The starting design is a 115-residue nanobody (VHH) directed at an Hpt domain-containing protein from Myxococcia.

Target sequence: MSERKPPIRSTQEDVPDLVQAIDRFVIGLAERIDAIQDAELQASLAELGRLAGALAGDADRLGYPGLALVARNAVSASTDGKRDAVQDAVVELTEIAQRVRQGHRGAA

Starting nanobody: QVQLVESGGALVQPGGSLRLSCAASGFTFPILVARWYRQAPGKEREWVAGMYVSRGKISYEDSVKGRFTISRDDARNTVYLQMNSLKPEDTAVYYCNVQGTKRYWGQGTQVTVSS

The two are predicted to dock like this:
Amino acid sequence: MSERKPPIRSTQEDVPDLVQAIDRFVIGLAERIDAIQDAELQASLAELGRLAGALAGDADRLGYPGLALVARNAVSASTDGKRDAVQDAVVELTEIAQRVRQGHRGAA
Amino acid sequence: QVQLVESGGALVQPGGSLRLSCAASGFTFPILVARWYRQAPGKEREWVAGMYVSRGKISYEDSVKGRFTISRDDARNTVYLQMNSLKPEDTAVYYCNVQGTKRYWGQGTQVTVSS
Repeated sequence: MSERKPPIRSTQEDVPDLVQAIDRFVIGLAERIDAIQDAELQASLAELGRLAGALAGDADRLGYPGLALVARNAVSASTDGKRDAVQDAVVELTEIAQRVRQGHRGAA
Repeated sequence: QVQLVESGGALVQPGGSLRLSCAASGFTFPILVARWYRQAPGKEREWVAGMYVSRGKISYEDSVKGRFTISRDDARNTVYLQMNSLKPEDTAVYYCNVQGTKRYWGQGTQVTVSS
């Protein structure tokens, strides 16, 4: 039986001014994660760091501190040039992003 | 007890083909990413091919593109590396690596391409 972690909801989900921004962020999240995975497979660490950094900033602003933390870890790993650490961070980003999408109202 | 067992390594002439298998047991599905690495004597282990499983994104190291193909069979919980047009420089121990919450390595299988 596979282990399943709970969905993640935004800490800002009840802020009316952020509702549409959060929706757009979650809708676009899969494509952003795909781009980060592509950068990891191609060993494009500078691009990976750029993509993960932008993701971290948006995640912080829109109430996803756990996602932001993992995205910052990916930036640090890419800066250090440690490919195993980058791979671990990108896998963790993939898992957390799935939980974010599962937790988002209206994703269905 | 997660186990990865590679098989299919052999001695083969240049231009030949081999299919490597990496059988995973003790794993509860899903695997998030699967990769093949190789290590020639006296050299660092190098990445050969990788796959992000959920969307089927595949990438290859430049020297194997067009000759090697990574694939998987979920029903058998097995990852494959089809190797065609083998060259002496492909001689190495080939390792399977799979990753979910943790990273797992197989013991390796020897591929020898004798000119």

All structures are computed, and each outcome is a predicted change in binding rather than a measurement. Numbering runs sequentially along each chain, not by an antibody scheme, and every substitution is in the nanobody.

The nanobody lies across two helical stretches of the target. On the first, CDR2 residue Tyr52 rests against target Gln37 and Leu41 and hydrogen-bonds to Glu40, while Arg55 forms salt bridges with target Asp34 and Asp38. On the second, Leu32 of CDR1 meets target Val91 and Glu95, and Gln99 and Arg103 of CDR3 engage target Asp88. Framework residues Tyr37 and Trp47 contact target Gln87 and Arg83, respectively.

The first mutant combines Gly50Pro in CDR2 with Gln99Asn in CDR3, and its predicted effect is strongly negative. Gly50 only grazes target Leu41, whereas Gln99 hydrogen-bonds to target Asp88 and lies against Val91. The mutant cannot be placed reliably on the target. Proline may distort the backbone and asparagine may fall short, but their effects are not separable here.

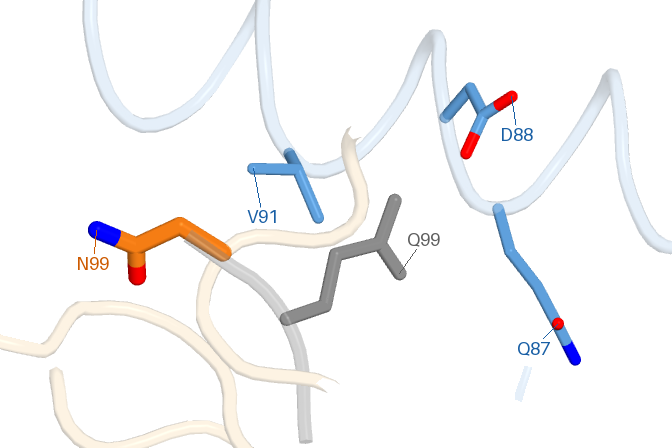
Gln99Asn beside target Gln87, Asp88 and Val91, with the old side chain gray, the new one orange and target residues blue. These views use one predicted model apiece and draw its polar contacts as dashes; the text counts only contacts that most of the models share.

Leu32Ile in CDR1, together with Gly50Thr, is predicted to bind more tightly. Ile32 keeps the contacts with target Val91 and Glu95 and adds Thr94, and Thr50 settles against target Leu41. Both β-branched side chains plausibly fill space at the interface, although Arg103 loses its packing against target Asp84. This pair is carried forward as the best design so far.

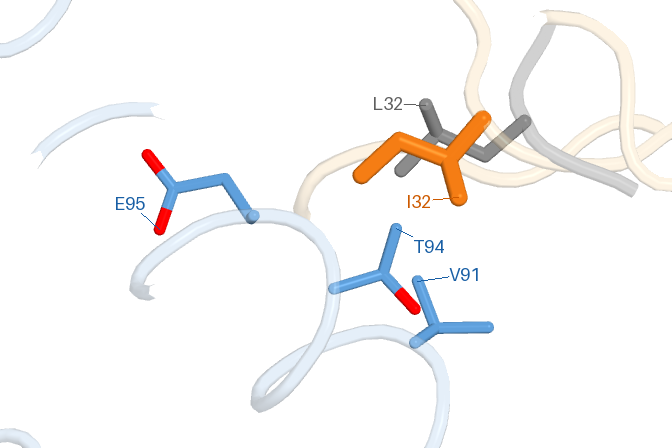
Leu32Ile beside target Val91, Thr94 and Glu95.

Gln99Asn on its own is inferior by the score. Asparagine retains the amide but is one methylene shorter, and it nearly loses contact with target Val91, suggesting that reach matters. Elsewhere, Arg55 gives up its bonds to target Gln37 and Asp38, and new contacts from Arg35 and Lys57 apparently fail to compensate.

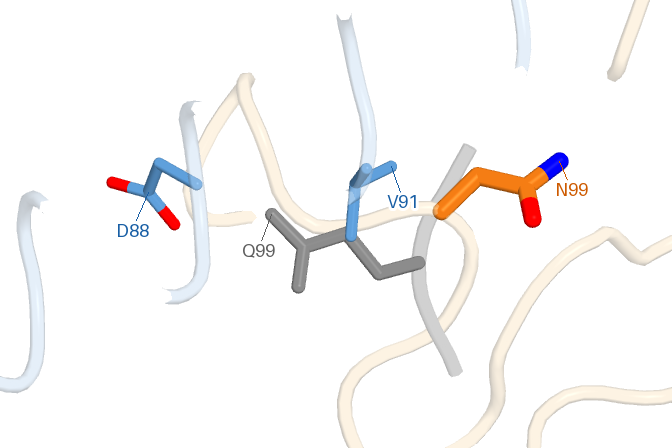
Gln99Asn beside target Asp88 and Val91.

The Arg103Ile mutant comes out behind in the prediction. Arginine forms a salt bridge with target Asp88, whereas isoleucine, shorter and uncharged, makes no lasting contact with the target. Loss of the charge pair is the likely cost.

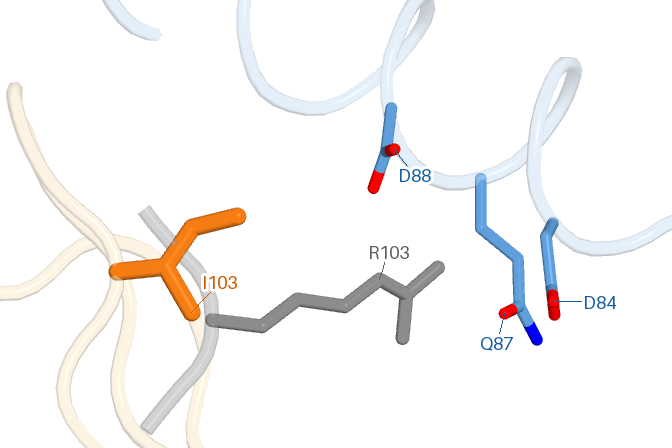
Arg103Ile beside target Asp84, Gln87 and Asp88.

With Tyr52Asp, the nanobody is predicted to bind far more weakly, and no dependable binding mode emerges. Aspartate removes the ring that covers target Gln37 and Leu41. It would also put a negative charge near target Glu40, which accepts tyrosine's hydrogen bond.

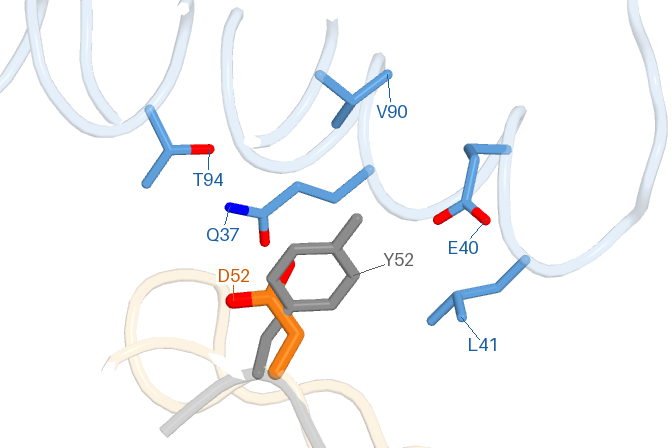
Tyr52Asp laid onto the earlier design's pose, beside target Gln37, Glu40, Leu41 and Val90.

Pairing Ile32Met with Ser59Gly in CDR2 leaves the prediction essentially unchanged. Methionine reaches the same target residues as isoleucine (Val91, Thr94 and Glu95), while glycine gives up most of serine's contact with target Leu41. Arg55 loses its bonds to target Gln37 and Asp38 as Lys57 moves against Asp34 and Asp38. Opposing effects could be cancelling, and neither substitution is retained.

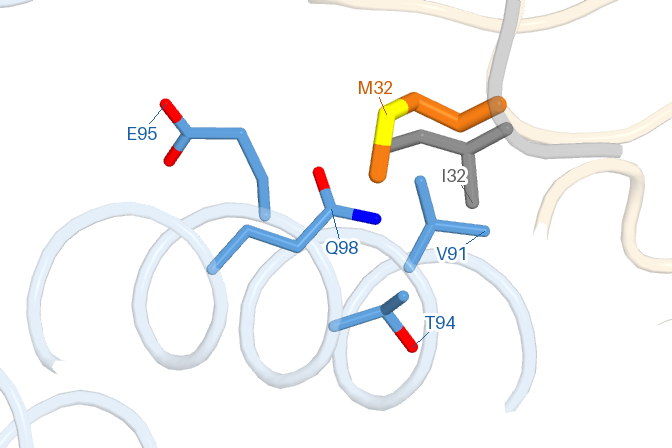
Ile32Met beside target Val91, Thr94, Glu95 and Gln98.

For Tyr52Gln with Arg55Leu, the predicted effect is sharply negative. Glutamine lacks the aromatic face that tyrosine presents to target Gln37 and Leu41, and leucine cannot form salt bridges with target Asp34 and Asp38. The complex is too uncertain to interpret, and the share due to Arg55Leu is unknown.

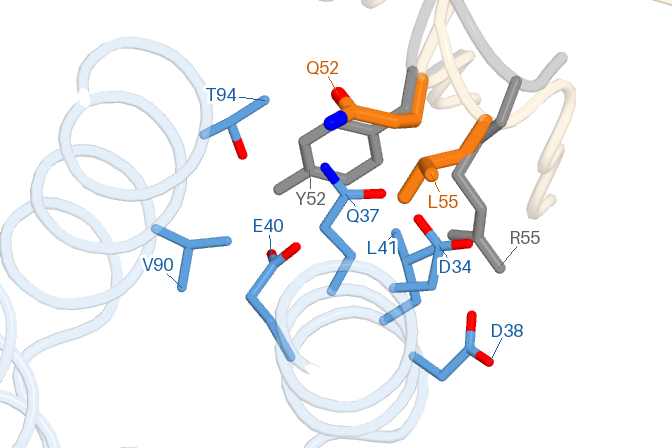
Tyr52Gln and Arg55Leu laid onto the earlier design's pose, beside target Asp34, Gln37, Asp38, Glu40 and Leu41.

Val33Ile, in CDR1, is inferior by the score. The larger side chain keeps valine's contact with target Val91 and adds Gln87, but Arg55 loses its bonds to target Gln37 and Asp38, and Lys57 leaves target Leu41. The extra bulk may shift the nanobody enough to disturb CDR2.

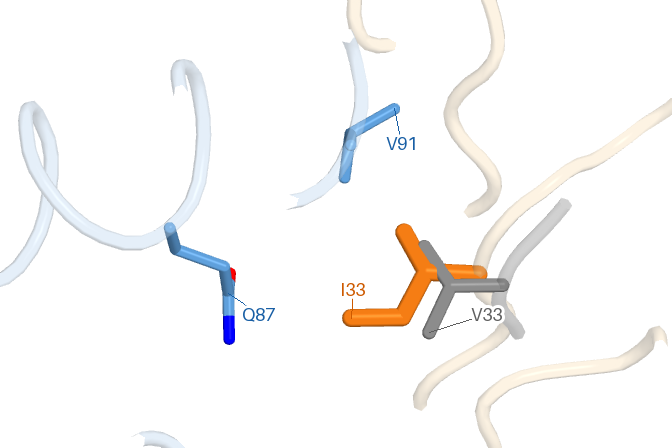
Val33Ile beside target Gln87 and Val91.

Arg103Trp falls far behind in the prediction, with no well-defined position on the target. Like isoleucine, tryptophan cannot form the salt bridge with target Asp88, and its rigid ring may also be hard to accommodate on this polar surface.

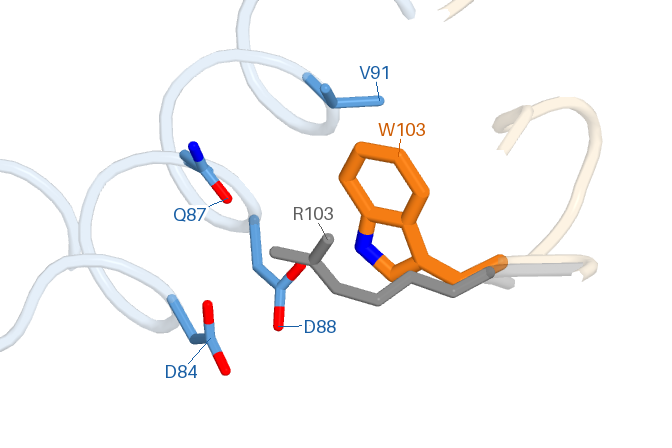
Arg103Trp laid onto the earlier design's pose, beside target Asp84, Gln87, Asp88 and Val91.

The CDR1 mutant Arg35Gln is predicted to bind more weakly. Arginine lies against target Gln87, which the shorter glutamine only brushes. Lost reach is a plausible cause, although the positive charge may also help near this acidic target surface.

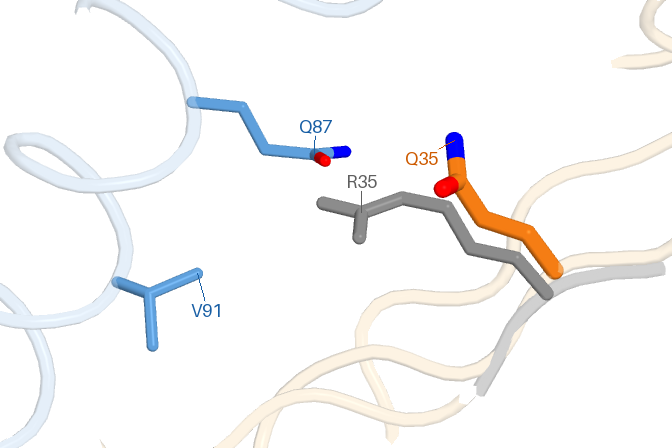
Arg35Gln beside target Gln87 and Val91.

Tyr52Lys has a large negative predicted effect and yields no trustworthy model of the complex. Lysine could in principle pair with target Glu40, but a complementary charge appears not to replace the ring's packing against target Gln37 and Leu41.

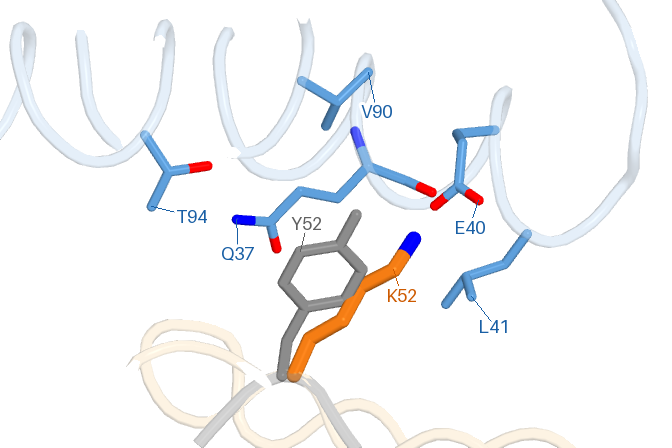
Tyr52Lys laid onto the earlier design's pose, beside target Gln37, Glu40, Leu41 and Val90.

Thr50Tyr combined with Tyr52Leu is greatly inferior by the score, and its placement is unresolved. Leucine cannot hydrogen-bond to target Glu40, and a tyrosine at position 50 may crowd target Leu41, where threonine fits. Either could be responsible, but an aromatic ring nearby does not rescue the loss of Tyr52.

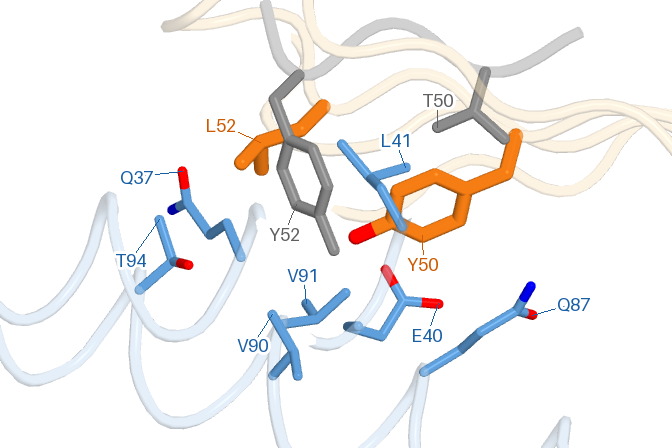
Thr50Tyr and Tyr52Leu beside target Gln37, Glu40, Leu41, Gln87 and Val90.

The Tyr52Thr mutant is predicted to bind much more weakly, again without a credible binding mode. Threonine keeps a hydroxyl but is probably too short to present it to target Glu40 while covering Gln37 and Leu41.

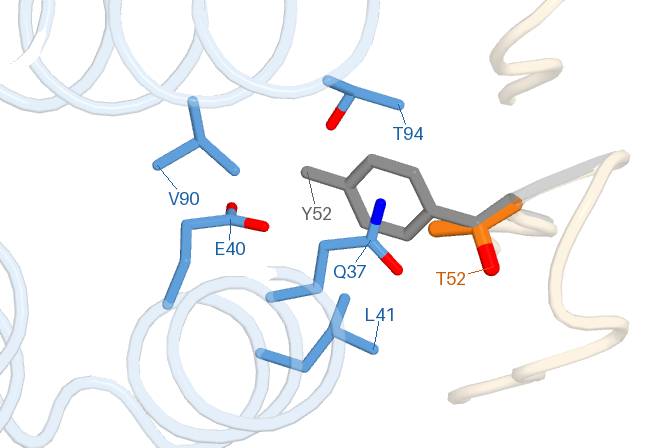
Tyr52Thr laid onto the earlier design's pose, beside target Gln37, Glu40, Leu41 and Val90.

Arg103Lys comes out ahead in the prediction. Lysine preserves the salt bridge with target Asp88. In CDR2, Tyr52 gains packing against target Glu40 and Arg55 a hydrogen bond to the backbone of target Asp34, while Lys57 leaves target Leu41. The slimmer cation may let the interface settle more favorably. Lys103 joins Ile32 and Thr50 in the best design so far.

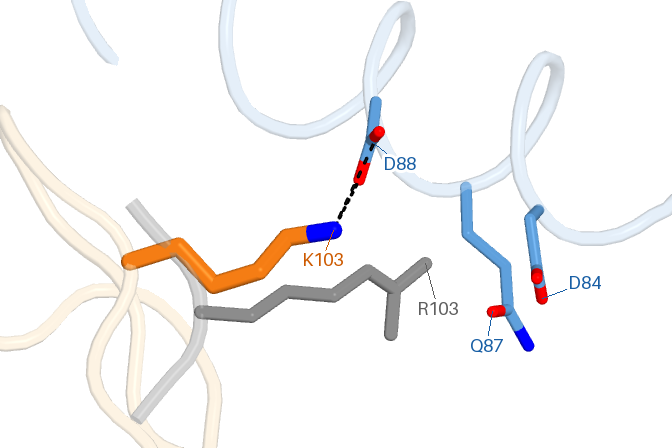
Arg103Lys beside target Asp84, Gln87 and Asp88.

For the reversion Ile32Leu, the predicted effect is negative. Leucine retains only target Glu95 of isoleucine's partners, losing Val91 and Thr94, and Tyr52 loses its packing against target Glu40, though Lys57 regains Leu41. Since the two side chains are isomers, shape is the likely explanation. This supports a contribution from Ile32 to the earlier double substitution, while that of Thr50 remains unknown.

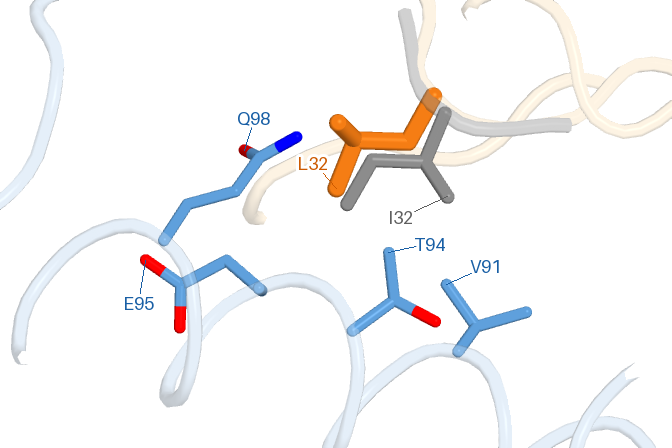
Ile32Leu beside target Val91, Thr94, Glu95 and Gln98.

Val33Ala is superior by the score. Alanine surrenders most of valine's contact with target Val91, but Tyr52 now reaches target Val90 and Gln99 hydrogen-bonds to target Asp88. Taken with Val33Ile, this suggests that less bulk here lets other residues seat better. Ala33 is added to the best design so far.

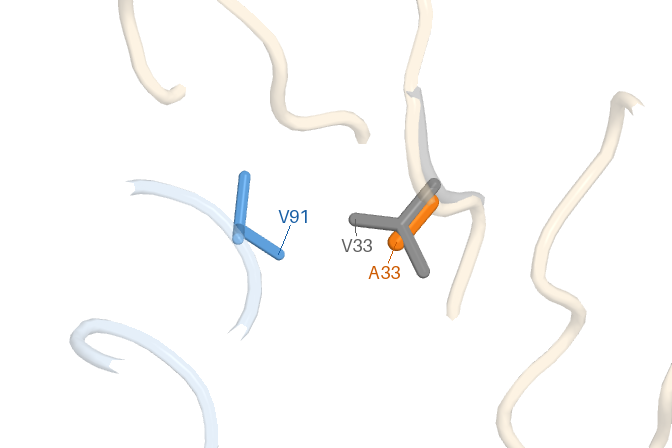
Val33Ala beside target Val91.

Thr28Ser, in CDR1, is neutral in the prediction. Both residues hydrogen-bond to the backbone of Glu3 in the target's N-terminal loop, so the methyl group seems dispensable. Thr28 is kept.

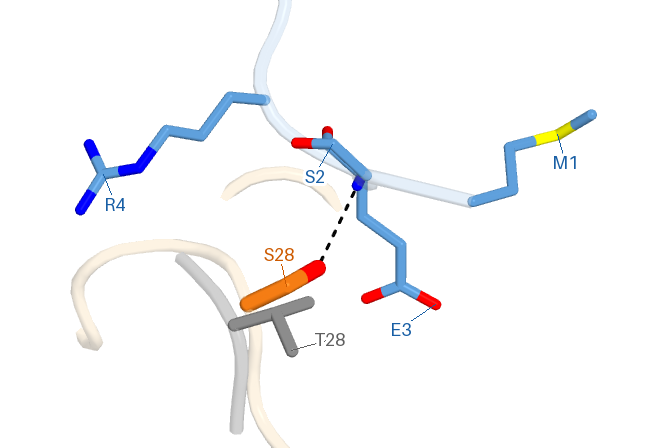
Thr28Ser beside target Met1, Ser2, Glu3 and Arg4.

Pro30Asn, also in CDR1, scores about the same as the best design so far. Proline rests against target Arg4, whereas asparagine only skims target Gln98, suggesting that the Arg4 contact contributes little. Pro30 stays.

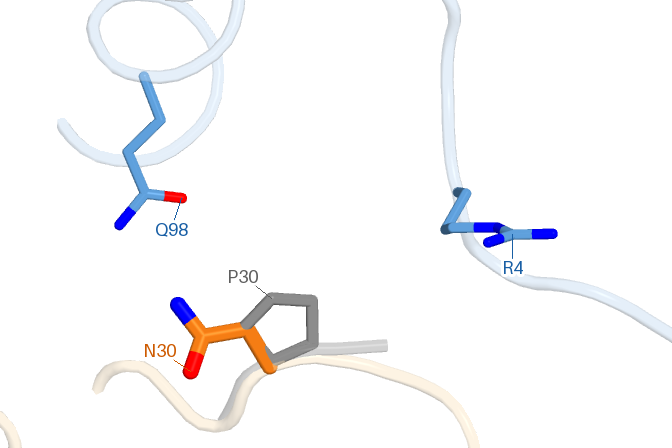
Pro30Asn beside target Arg4 and Gln98.

The best design overall carries Leu32Ile, Val33Ala, Gly50Thr and Arg103Lys. It is predicted to bind much more tightly than the starting nanobody, with a confidently modelled interface in which Thr101 and Lys102 also reach target Lys5 and Glu3, respectively.

Final nanobody: QVQLVESGGALVQPGGSLRLSCAASGFTFPIIAARWYRQAPGKEREWVATMYVSRGKISYEDSVKGRFTISRDDARNTVYLQMNSLKPEDTAVYYCNVQGTKKYWGQGTQVTVSS

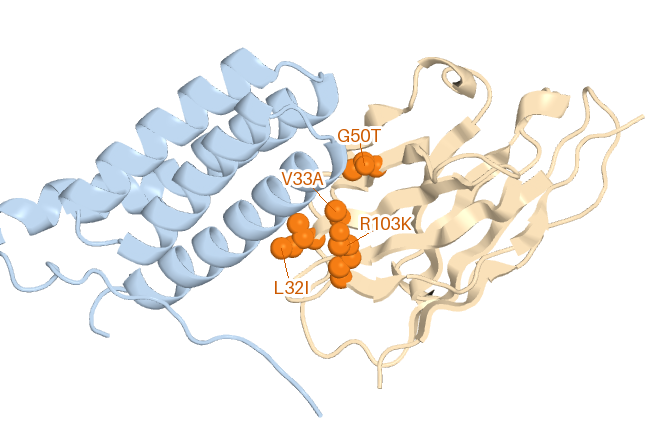
The final complex, with the target pale blue, the nanobody pale orange and side chains that differ from the start as orange spheres.

For this target, the predictions favor a tyrosine at nanobody position 52, covering target Gln37, Leu41 and Val90 and hydrogen-bonding to Glu40. Every mutant lacking it fares much worse, although no other aromatic residue is tested there. They also favor positive charge opposite the target's aspartates: lysine ahead of arginine at 103 for Asp88, and probably Arg55 for Asp34 and Asp38, though it is never changed alone.

Around target Val91, the preference is for isoleucine over leucine at nanobody position 32 and for a small residue at 33, with the long side chains of Gln99 and Arg35 reaching target Val91 and Gln87. Threonine at 50 fits against target Leu41, and positions 28 and 30 tolerate the substitutions tried. The changes to avoid, by these predictions, are replacing Tyr52, placing a hydrophobic residue at 103, enlarging residue 33, and shortening residue 35 or 99.